Interviewer: The target is a cold-shock domain (CSD) protein from Actinomycetes, or possibly one domain of it: MSERCEGIVQYFDRGKGYGFVVPIGQHDAIYVRREDIEGETRTLSEGQQVSFVIELGRGRFEARAVRP

The starting binder is a nanobody: QVQLVESGGALVQPGGSLRLSCAASGFTFRKNDMRWYRQAPGKEREWVAAITAGLGVTTYEDSVKGRFTISRDDARNTVYLQMNSLKPEDTAVYYCAAHRFYLNLRTKEPVEEEHWGQGTQVTVSS

Structure prediction before any mutation:
């Protein structure tokens, strides 16, 4: 399924520009880069609910089009 | 002891079908993304298909879309590749791989783990 799903931010490092989001009902996190976060600030907070699409990047699956 | 053991490779005619299996042991299968790669004689290994842990999101290399289907059975620790409409160009050794990328919660550093099988030969000959 490549459709949009919902999840919770597990971690986001504002200094390094990456984080991890966990899809609702799942245990494992998906990597997210700052540039793939929509909105003006392009930042996330632990525990924040977001939506995103899961895509295979260069070496791993990543969350893309992440909406706060 | 980590093991990934592929099976199901065979000689088939063009247009035929095969189902590959990859049985896993020695690691937490359900937490790993699973992938199939292939390597034809004289060529570099190339990615074919992948399926995420958990949600089971699938993705495919362009030349196999619509013909190949990756699936997983977490209860049996097995990933499959259903290959339909086989072409001579699909001839290769097929490898399964397990991949996990996650956050170490203590160090806050990303961790990458990867395991490979030994391969199974698929030959499509006219």
């Amino acid at each position: 399924m490549s459709e949009r799903c919902e999840g919770i931010v597990q971690y986001f490092d504002r200094g390094k520009g990456y984080g991890f989001v966990v899809p609702i009902g799942q245990h494992d996190a998906i990597y997210v880069r700052r540039e793939d976060i929509e909105g003006e600030t392009r930042t996330l907070s632990e525990g924040q609910q977001v939506s995103f699409v899961i895509e295979l990047g260069r070496g791993r699956f990543e969350a893309r089009a992440v909406r706060p | 002891q980590v093991q990934l053991v592929e099976s199901g490779g065979a000689l088939v005619q063009p247009g035929g079908s095969l189902r590959l299996s990859c049985a896993a042991s020695g690691f937490t299968f359900r937490k790993n993304d699973m992938r199939w790669y292939r390597q034809a004689p004289g060529k570099e290994r190339e990615w074919v298909a992948a399926i995420t842990a958990g949600l089971g999101v699938t993705t495919y290399e362009d030349s196999v879309k619509g013909r190949f289907t990756i699936s997983r059975d977490d209860a049996r620790n097995t990933v499959y590749l259903q290959m339909n409409s086989l072409k001579p160009e699909d001839t290769a050794v097929y490898y399964c791989a397990a991949h996990r990328f996650y956050l170490n919660l203590r160090t806050k550093e990303p961790v990458e783990e990867e395991h490979w099988g030994q391969g199974t030969q698929v030959t499509v000959s006219s």

How does it sit?

Designer: Numbering sequentially along each chain, with no antibody scheme, its CDR3 loop covers target Tyr11, Tyr18, Phe20, Tyr31 and Arg60. CDR2, helped by CDR1 and framework Trp47, meets a hydrophobic patch of target Ile54, Leu56 and Phe61. Every structure and outcome here comes from prediction rather than measurement.

Interviewer: The first trial swaps binder arginine 100 to isoleucine. The arginine has no lasting target contact. Does that favour or disfavour binding?

Designer: It is predicted to disfavour binding strongly. No reliable pose emerges, and the contacts don't explain why. Arg100 may support the shape of CDR3.

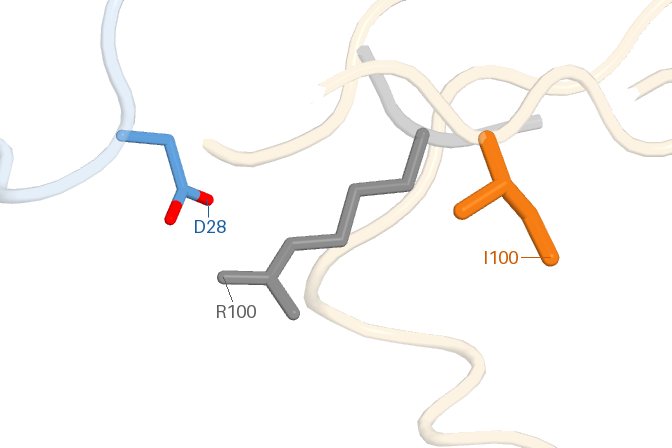
Arginine 100 to isoleucine, with the old side chain gray, the new one orange and target Asp28 blue. These views use one predicted model apiece and draw its polar contacts as dashes; the description keeps to bonds found in a majority of the models.

Interviewer: Next come alanine 50 to arginine, glycine 54 to leucine and glutamate 109 to arginine. The originals respectively rest on target Phe61, graze Gln26 and form a salt bridge with Lys16. Is this a better binder than the reference, our best design so far?

Designer: No, it's predicted to be far poorer, and its placement is uncertain. Arginine might crowd target Phe61 or repel Lys16, but the swaps can't be judged separately.

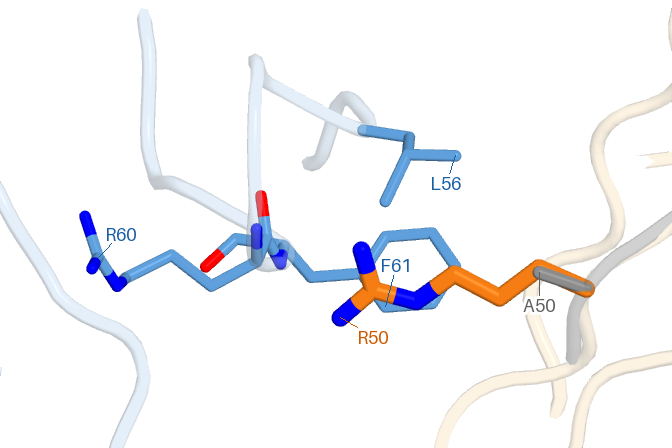
Alanine 50 to arginine, overlaid on the earlier pose, with target Leu56, Arg60 and Phe61.

Interviewer: Take aspartate 33 to asparagine, histidine 99 to phenylalanine and phenylalanine 101 to leucine. Asp33 touches target Phe61, His99 target Arg60, and Phe101 target Phe20, Tyr31 and Arg60. What would you expect that to do to binding?

Designer: Probably weaken it, according to the prediction. Without a dependable pose, I can't trace the loss to any one contact or swap.

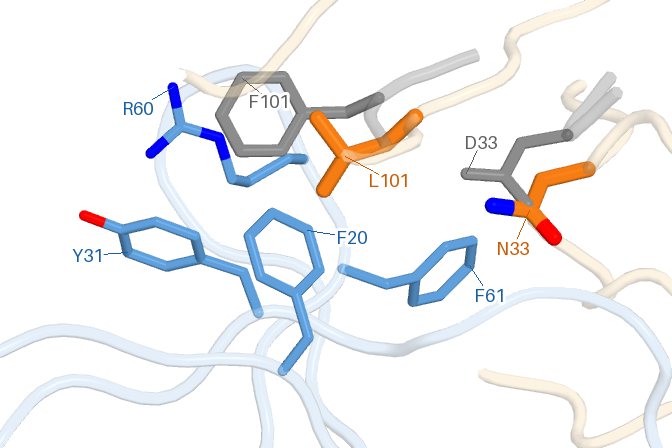
Phenylalanine 101 to leucine and aspartate 33 to asparagine, with target Phe20, Tyr31, Arg60 and Phe61.

Interviewer: In CDR2, Thr52 lies against target Phe61. Tighter or looser binding after threonine 52 to tryptophan?

Designer: Neither, really, as modelled, so the reference stays. Tryptophan keeps target Phe61 and also reaches Pro23, Ile30 and Ile54. Perhaps accommodating its large, rigid ring offsets the added packing.

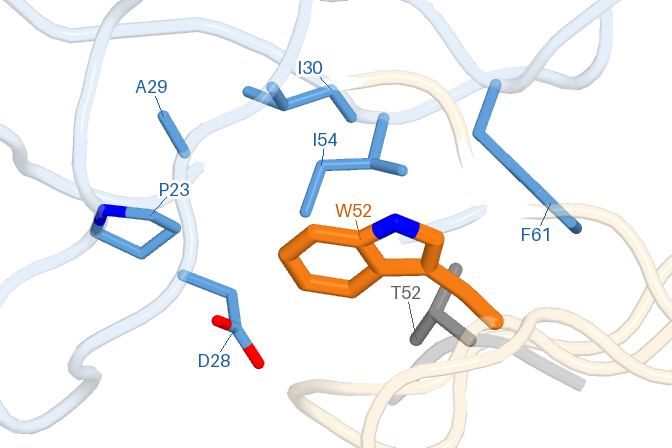
Threonine 52 to tryptophan, with target Pro23, Ile30, Ile54 and Phe61.

Interviewer: From that same contact with target Phe61, would threonine 52 to methionine be a gain or a loss?

Designer: A predicted gain, and it becomes the reference. Met52 nestles against target Ile30, Ile54 and Phe61. A flexible, nonpolar chain probably follows this hydrophobic surface more easily than tryptophan, while reaching further than threonine.

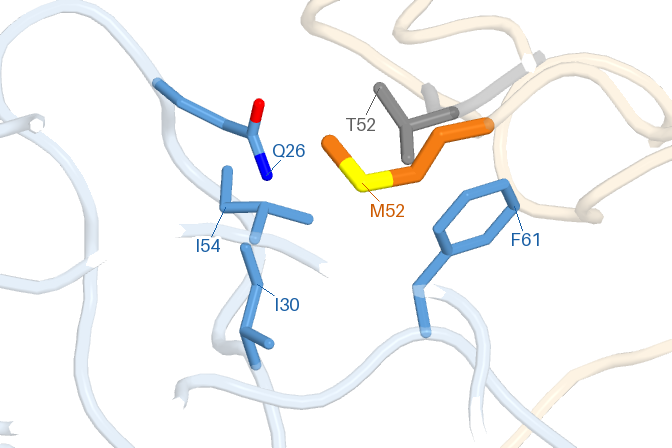
Threonine 52 to methionine, with target Ile30, Ile54 and Phe61.

Interviewer: Now aspartate 33 to glycine, leucine 103 to threonine and glutamate 109 to isoleucine. Asp33 meets target Phe61, Leu103 covers target Tyr11 and Phe20, and Glu109 starts out paired with target Lys16. Does the set favour or disfavour binding?

Designer: It heavily disfavours predicted binding, leaving no trustworthy pose. Reduced packing and a missing charge are both plausible causes, though neither is isolated.

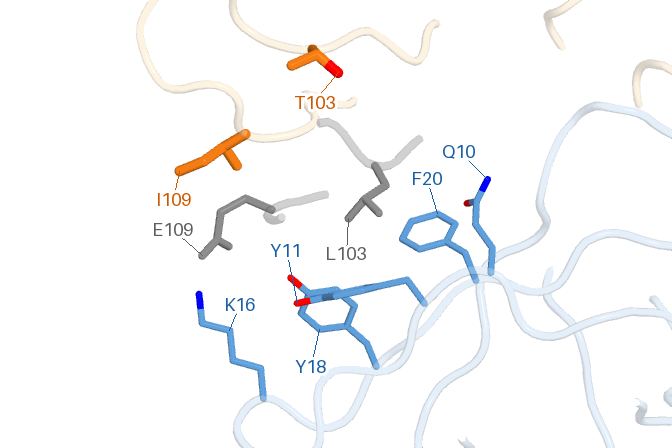
Leucine 103 to threonine and glutamate 109 to isoleucine, overlaid on the earlier pose, with target Tyr11, Lys16 and Phe20.

Interviewer: Tyr102 in CDR3 only brushes target Phe20. Does tyrosine 102 to histidine make a better binder?

Designer: No, they're predicted to be on par, and tyrosine stays. Histidine makes the same glancing contact, which suggests that neither ring contributes much to the interface.

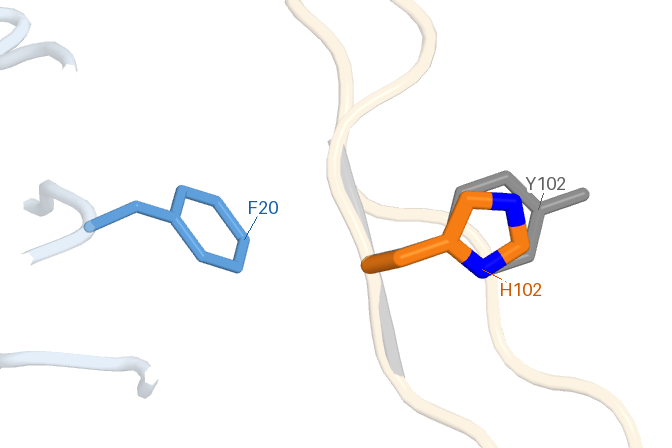
Tyrosine 102 to histidine, with target Phe20.

Interviewer: Asp33 in CDR1 leans on target Phe61. What should aspartate 33 to glutamate do to binding strength?

Designer: Probably weaken it, going by the model. Glu33 still meets target Phe61 and adds a hydrogen bond to its backbone, but binder Leu55 loses a backbone hydrogen bond to target Gln26. The longer side chain may nudge CDR2 out of place.

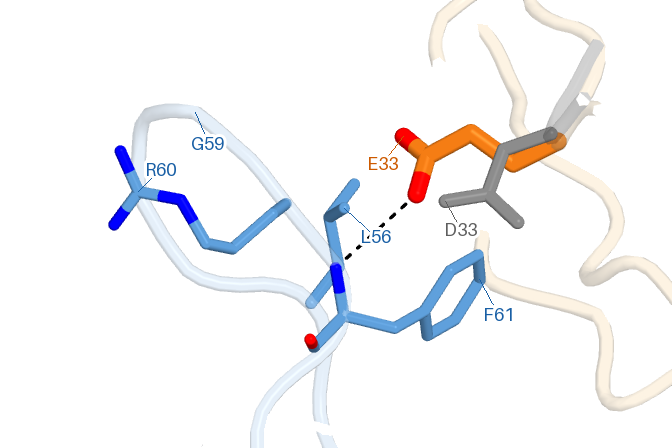
Aspartate 33 to glutamate, with target Leu56, Gly59, Arg60 and Phe61.

Interviewer: Met52 touches target Ile30, Ile54 and Phe61. Tighter or looser after methionine 52 to histidine?

Designer: Looser, in the prediction. His52 keeps target Ile30 and Phe61 but loses Ile54. Binder Leu55 picks up that contact while losing its backbone hydrogen bond to target Gln26. A polar ring seems less suited to this patch than methionine.

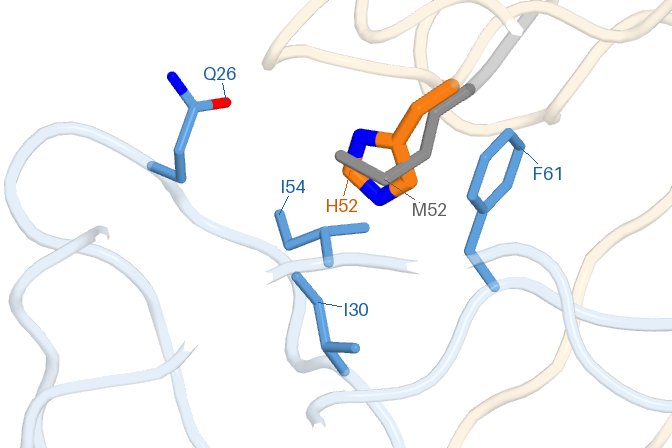
Methionine 52 to histidine, with target Gln26, Ile30, Ile54 and Phe61.

Interviewer: Phe101 in CDR3 sits against target Phe20, Tyr31 and Arg60. Is phenylalanine 101 to isoleucine a gain or a loss?

Designer: A large computed gain, carried forward into the reference. Ile101 keeps the same partners, while binder Leu103 gains target Gln10 and binder Glu112 forms a salt bridge with target Arg60. The smaller, branched side chain may let the loop settle closer. The earlier leucine came with other swaps, so it can't tell us whether smaller size is enough.

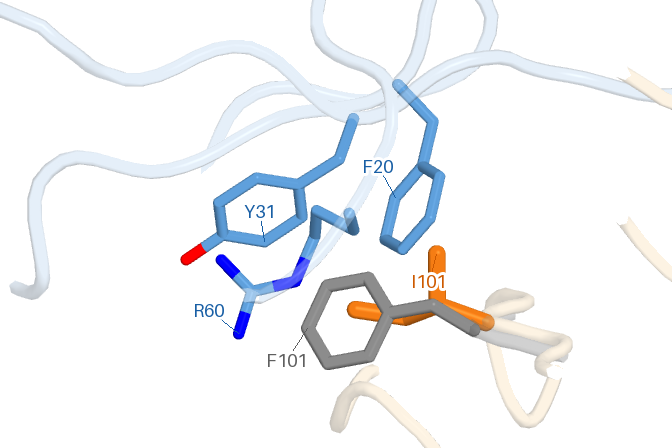
Phenylalanine 101 to isoleucine, with target Phe20, Tyr31 and Arg60.

Interviewer: In CDR2, consider alanine 53 to serine, glycine 54 to glutamine and valine 57 to isoleucine. The first two skim target Gln26, and Val57 touches target Ser2 and Ile54. Is binding favoured or disfavoured?

Designer: Favoured, as predicted by the model, and all three join the reference. Ser53 has no persistent contact. Gln54 lies against target Gln26 and hydrogen-bonds to the backbone of Asp28, while Ile57 keeps target Ile54. Binder Leu55 trades its backbone hydrogen bond to target Gln26 for packing. Glutamine's polar reach and isoleucine's bulk may both help, but the credit belongs to the set.

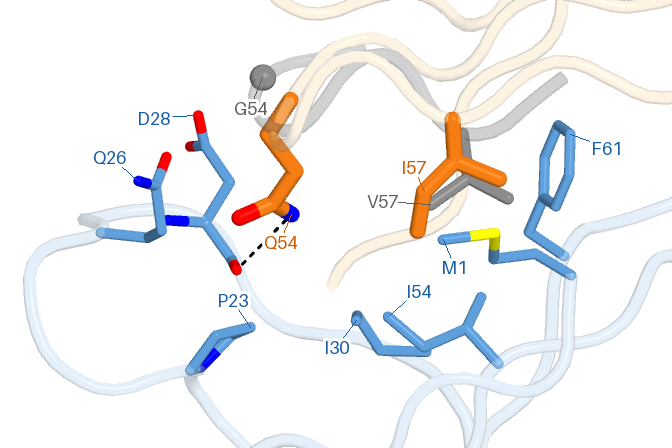
Valine 57 to isoleucine and glycine 54 to glutamine, with target Gln26, Asp28 and Ile54.

Interviewer: Then alanine 50 to leucine, isoleucine 51 to phenylalanine and methionine 52 to histidine. Ala50 rests on target Phe61, Ile51 hardly reaches it, and Met52 spans target Ile30, Ile54 and Phe61. Is that a better binder?

Designer: No, it's predicted to be much poorer, with no settled pose. His52 is already unfavourable alone, and extra bulk beside target Phe61 may compound the problem.

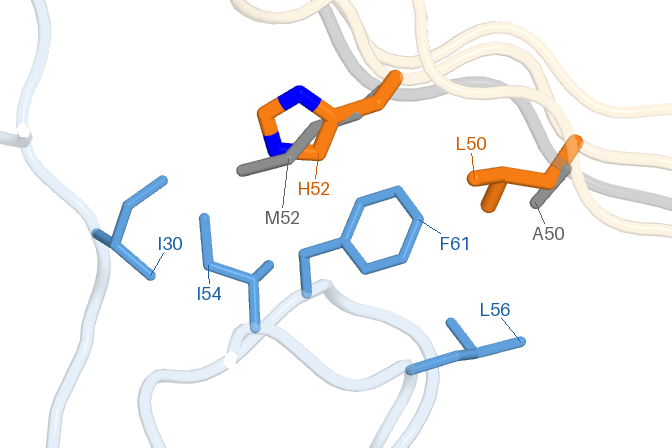
Methionine 52 to histidine and alanine 50 to leucine, with target Ile30, Ile54, Leu56 and Phe61.

Interviewer: Binder Ile57 contacts target Ile54. What do you expect isoleucine 57 to threonine to do to binding?

Designer: I expect it to weaken binding. Thr57 loses that contact and only grazes target Phe61. It is probably too small and polar to cover a spot that both valine and isoleucine reach.

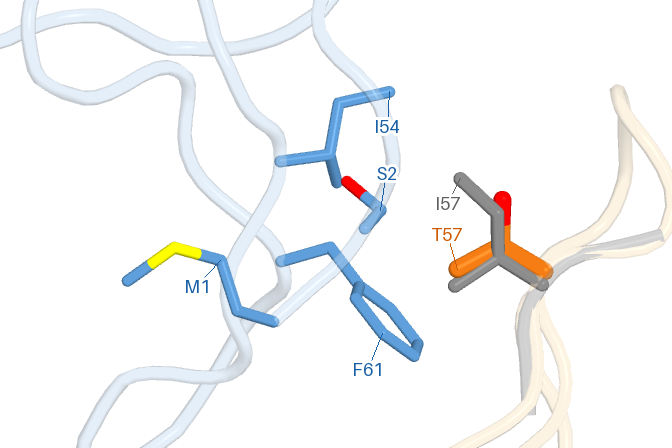
Isoleucine 57 to threonine, with target Ser2, Ile54 and Phe61.

Interviewer: Now glutamine 54 to histidine, leucine 103 to histidine and proline 110 to leucine. Gln54 engages target Gln26 and Asp28, Leu103 target Gln10, Tyr11 and Phe20, and Pro110 target Tyr18 and Phe20. Tighter or looser?

Designer: Far looser, as computed. His54 loses the hydrogen bond and scarcely meets its partners, and His103 drops target Gln10, although Leu110 adds target Tyr31. Elsewhere, binder Lys31 loses a salt bridge with target Asp28, Leu55 leaves target Pro23, and Lys108 leaves target Tyr11. Such scattered losses suggest a shifted fit, with no single swap to blame.

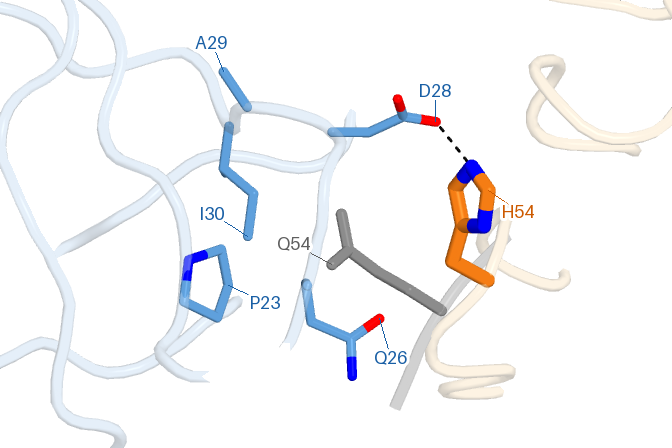
Glutamine 54 to histidine, with target Pro23, Gln26 and Asp28.

Interviewer: With Leu103 against target Gln10, Tyr11 and Phe20, would leucine 103 to glutamine alone be a gain or a loss?

Designer: A predicted loss. Gln103 hydrogen-bonds to target Gln10 and still touches both rings. The bond probably doesn't repay the cost of taking a polar amide out of water to lie against aromatic side chains.

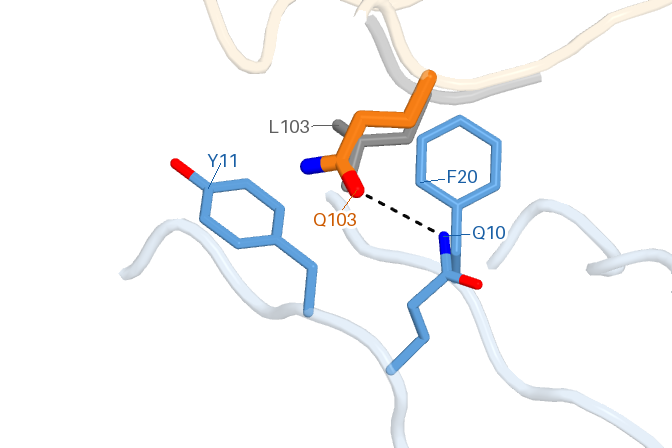
Leucine 103 to glutamine, with target Gln10, Tyr11 and Phe20.

Interviewer: Take methionine 52 to leucine, glutamine 54 to arginine and isoleucine 101 to phenylalanine. Met52 touches target Ile30, Ile54 and Phe61, Gln54 target Gln26 and Asp28, and Ile101 target Phe20, Tyr31 and Arg60. Does this favour or disfavour binding?

Designer: It strongly disfavours modelled binding. Leu52 misses target Ile30. Arg54 forms a salt bridge with target Asp28, but binder Lys31 loses its own. Phe101 keeps the same neighbours, yet binder Glu112 loses its bridge to target Arg60. Undoing the isoleucine swap probably contributes, given its effect alone, though the others may too.

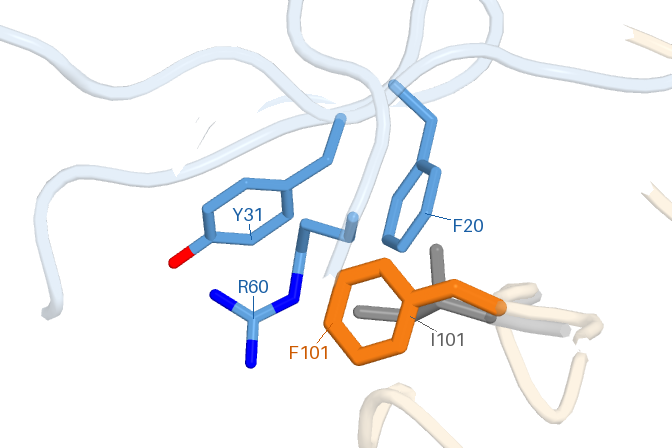
Isoleucine 101 to phenylalanine, with target Phe20, Tyr31 and Arg60.

Interviewer: Which design comes out best overall?

Designer: The one carrying Met52, Ser53, Gln54, Ile57 and Ile101. It has a confidently modelled interface and is predicted to bind far better than the start: QVQLVESGGALVQPGGSLRLSCAASGFTFRKNDMRWYRQAPGKEREWVAAIMSQLGITTYEDSVKGRFTISRDDARNTVYLQMNSLKPEDTAVYYCAAHRIYLNLRTKEPVEEEHWGQGTQVTVSS

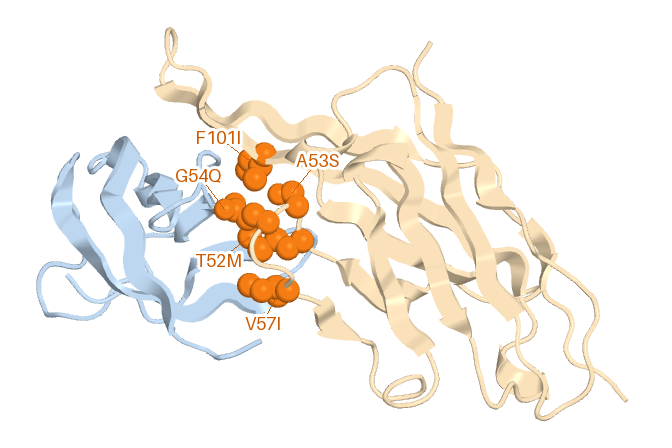
The whole final complex, with the target pale blue, the binder pale orange and side chains that differ from the start as orange spheres.

Interviewer: What does this target want from a binder?

Designer: The predictions favour well-fitting nonpolar side chains on two patches. Against target Ile30, Ile54 and Phe61, that means flexible methionine at binder position 52 and a branched hydrophobe at 57, with small Ala50 retained. Against target Tyr11, Phe20 and Tyr31, it means isoleucine at 101 and leucine at 103.

Polar contacts surround these patches. Binder Lys31 and Gln54 engage target Asp28, Glu112 pairs with target Arg60, Arg35 bonds to the backbone of target Gly59, and Lys108 makes a backbone hydrogen bond to target Tyr18. None is tested alone.

The predictions argue against polar replacements at 52, 57 and 103, phenylalanine at 101, lengthening Asp33 and swapping Arg100 for isoleucine. Bulk at 50 is suspect, though it appears only in combined swaps. An added hydrogen bond or salt bridge is no guarantee of predicted gain, so weigh it against what the rest of the interface gives up.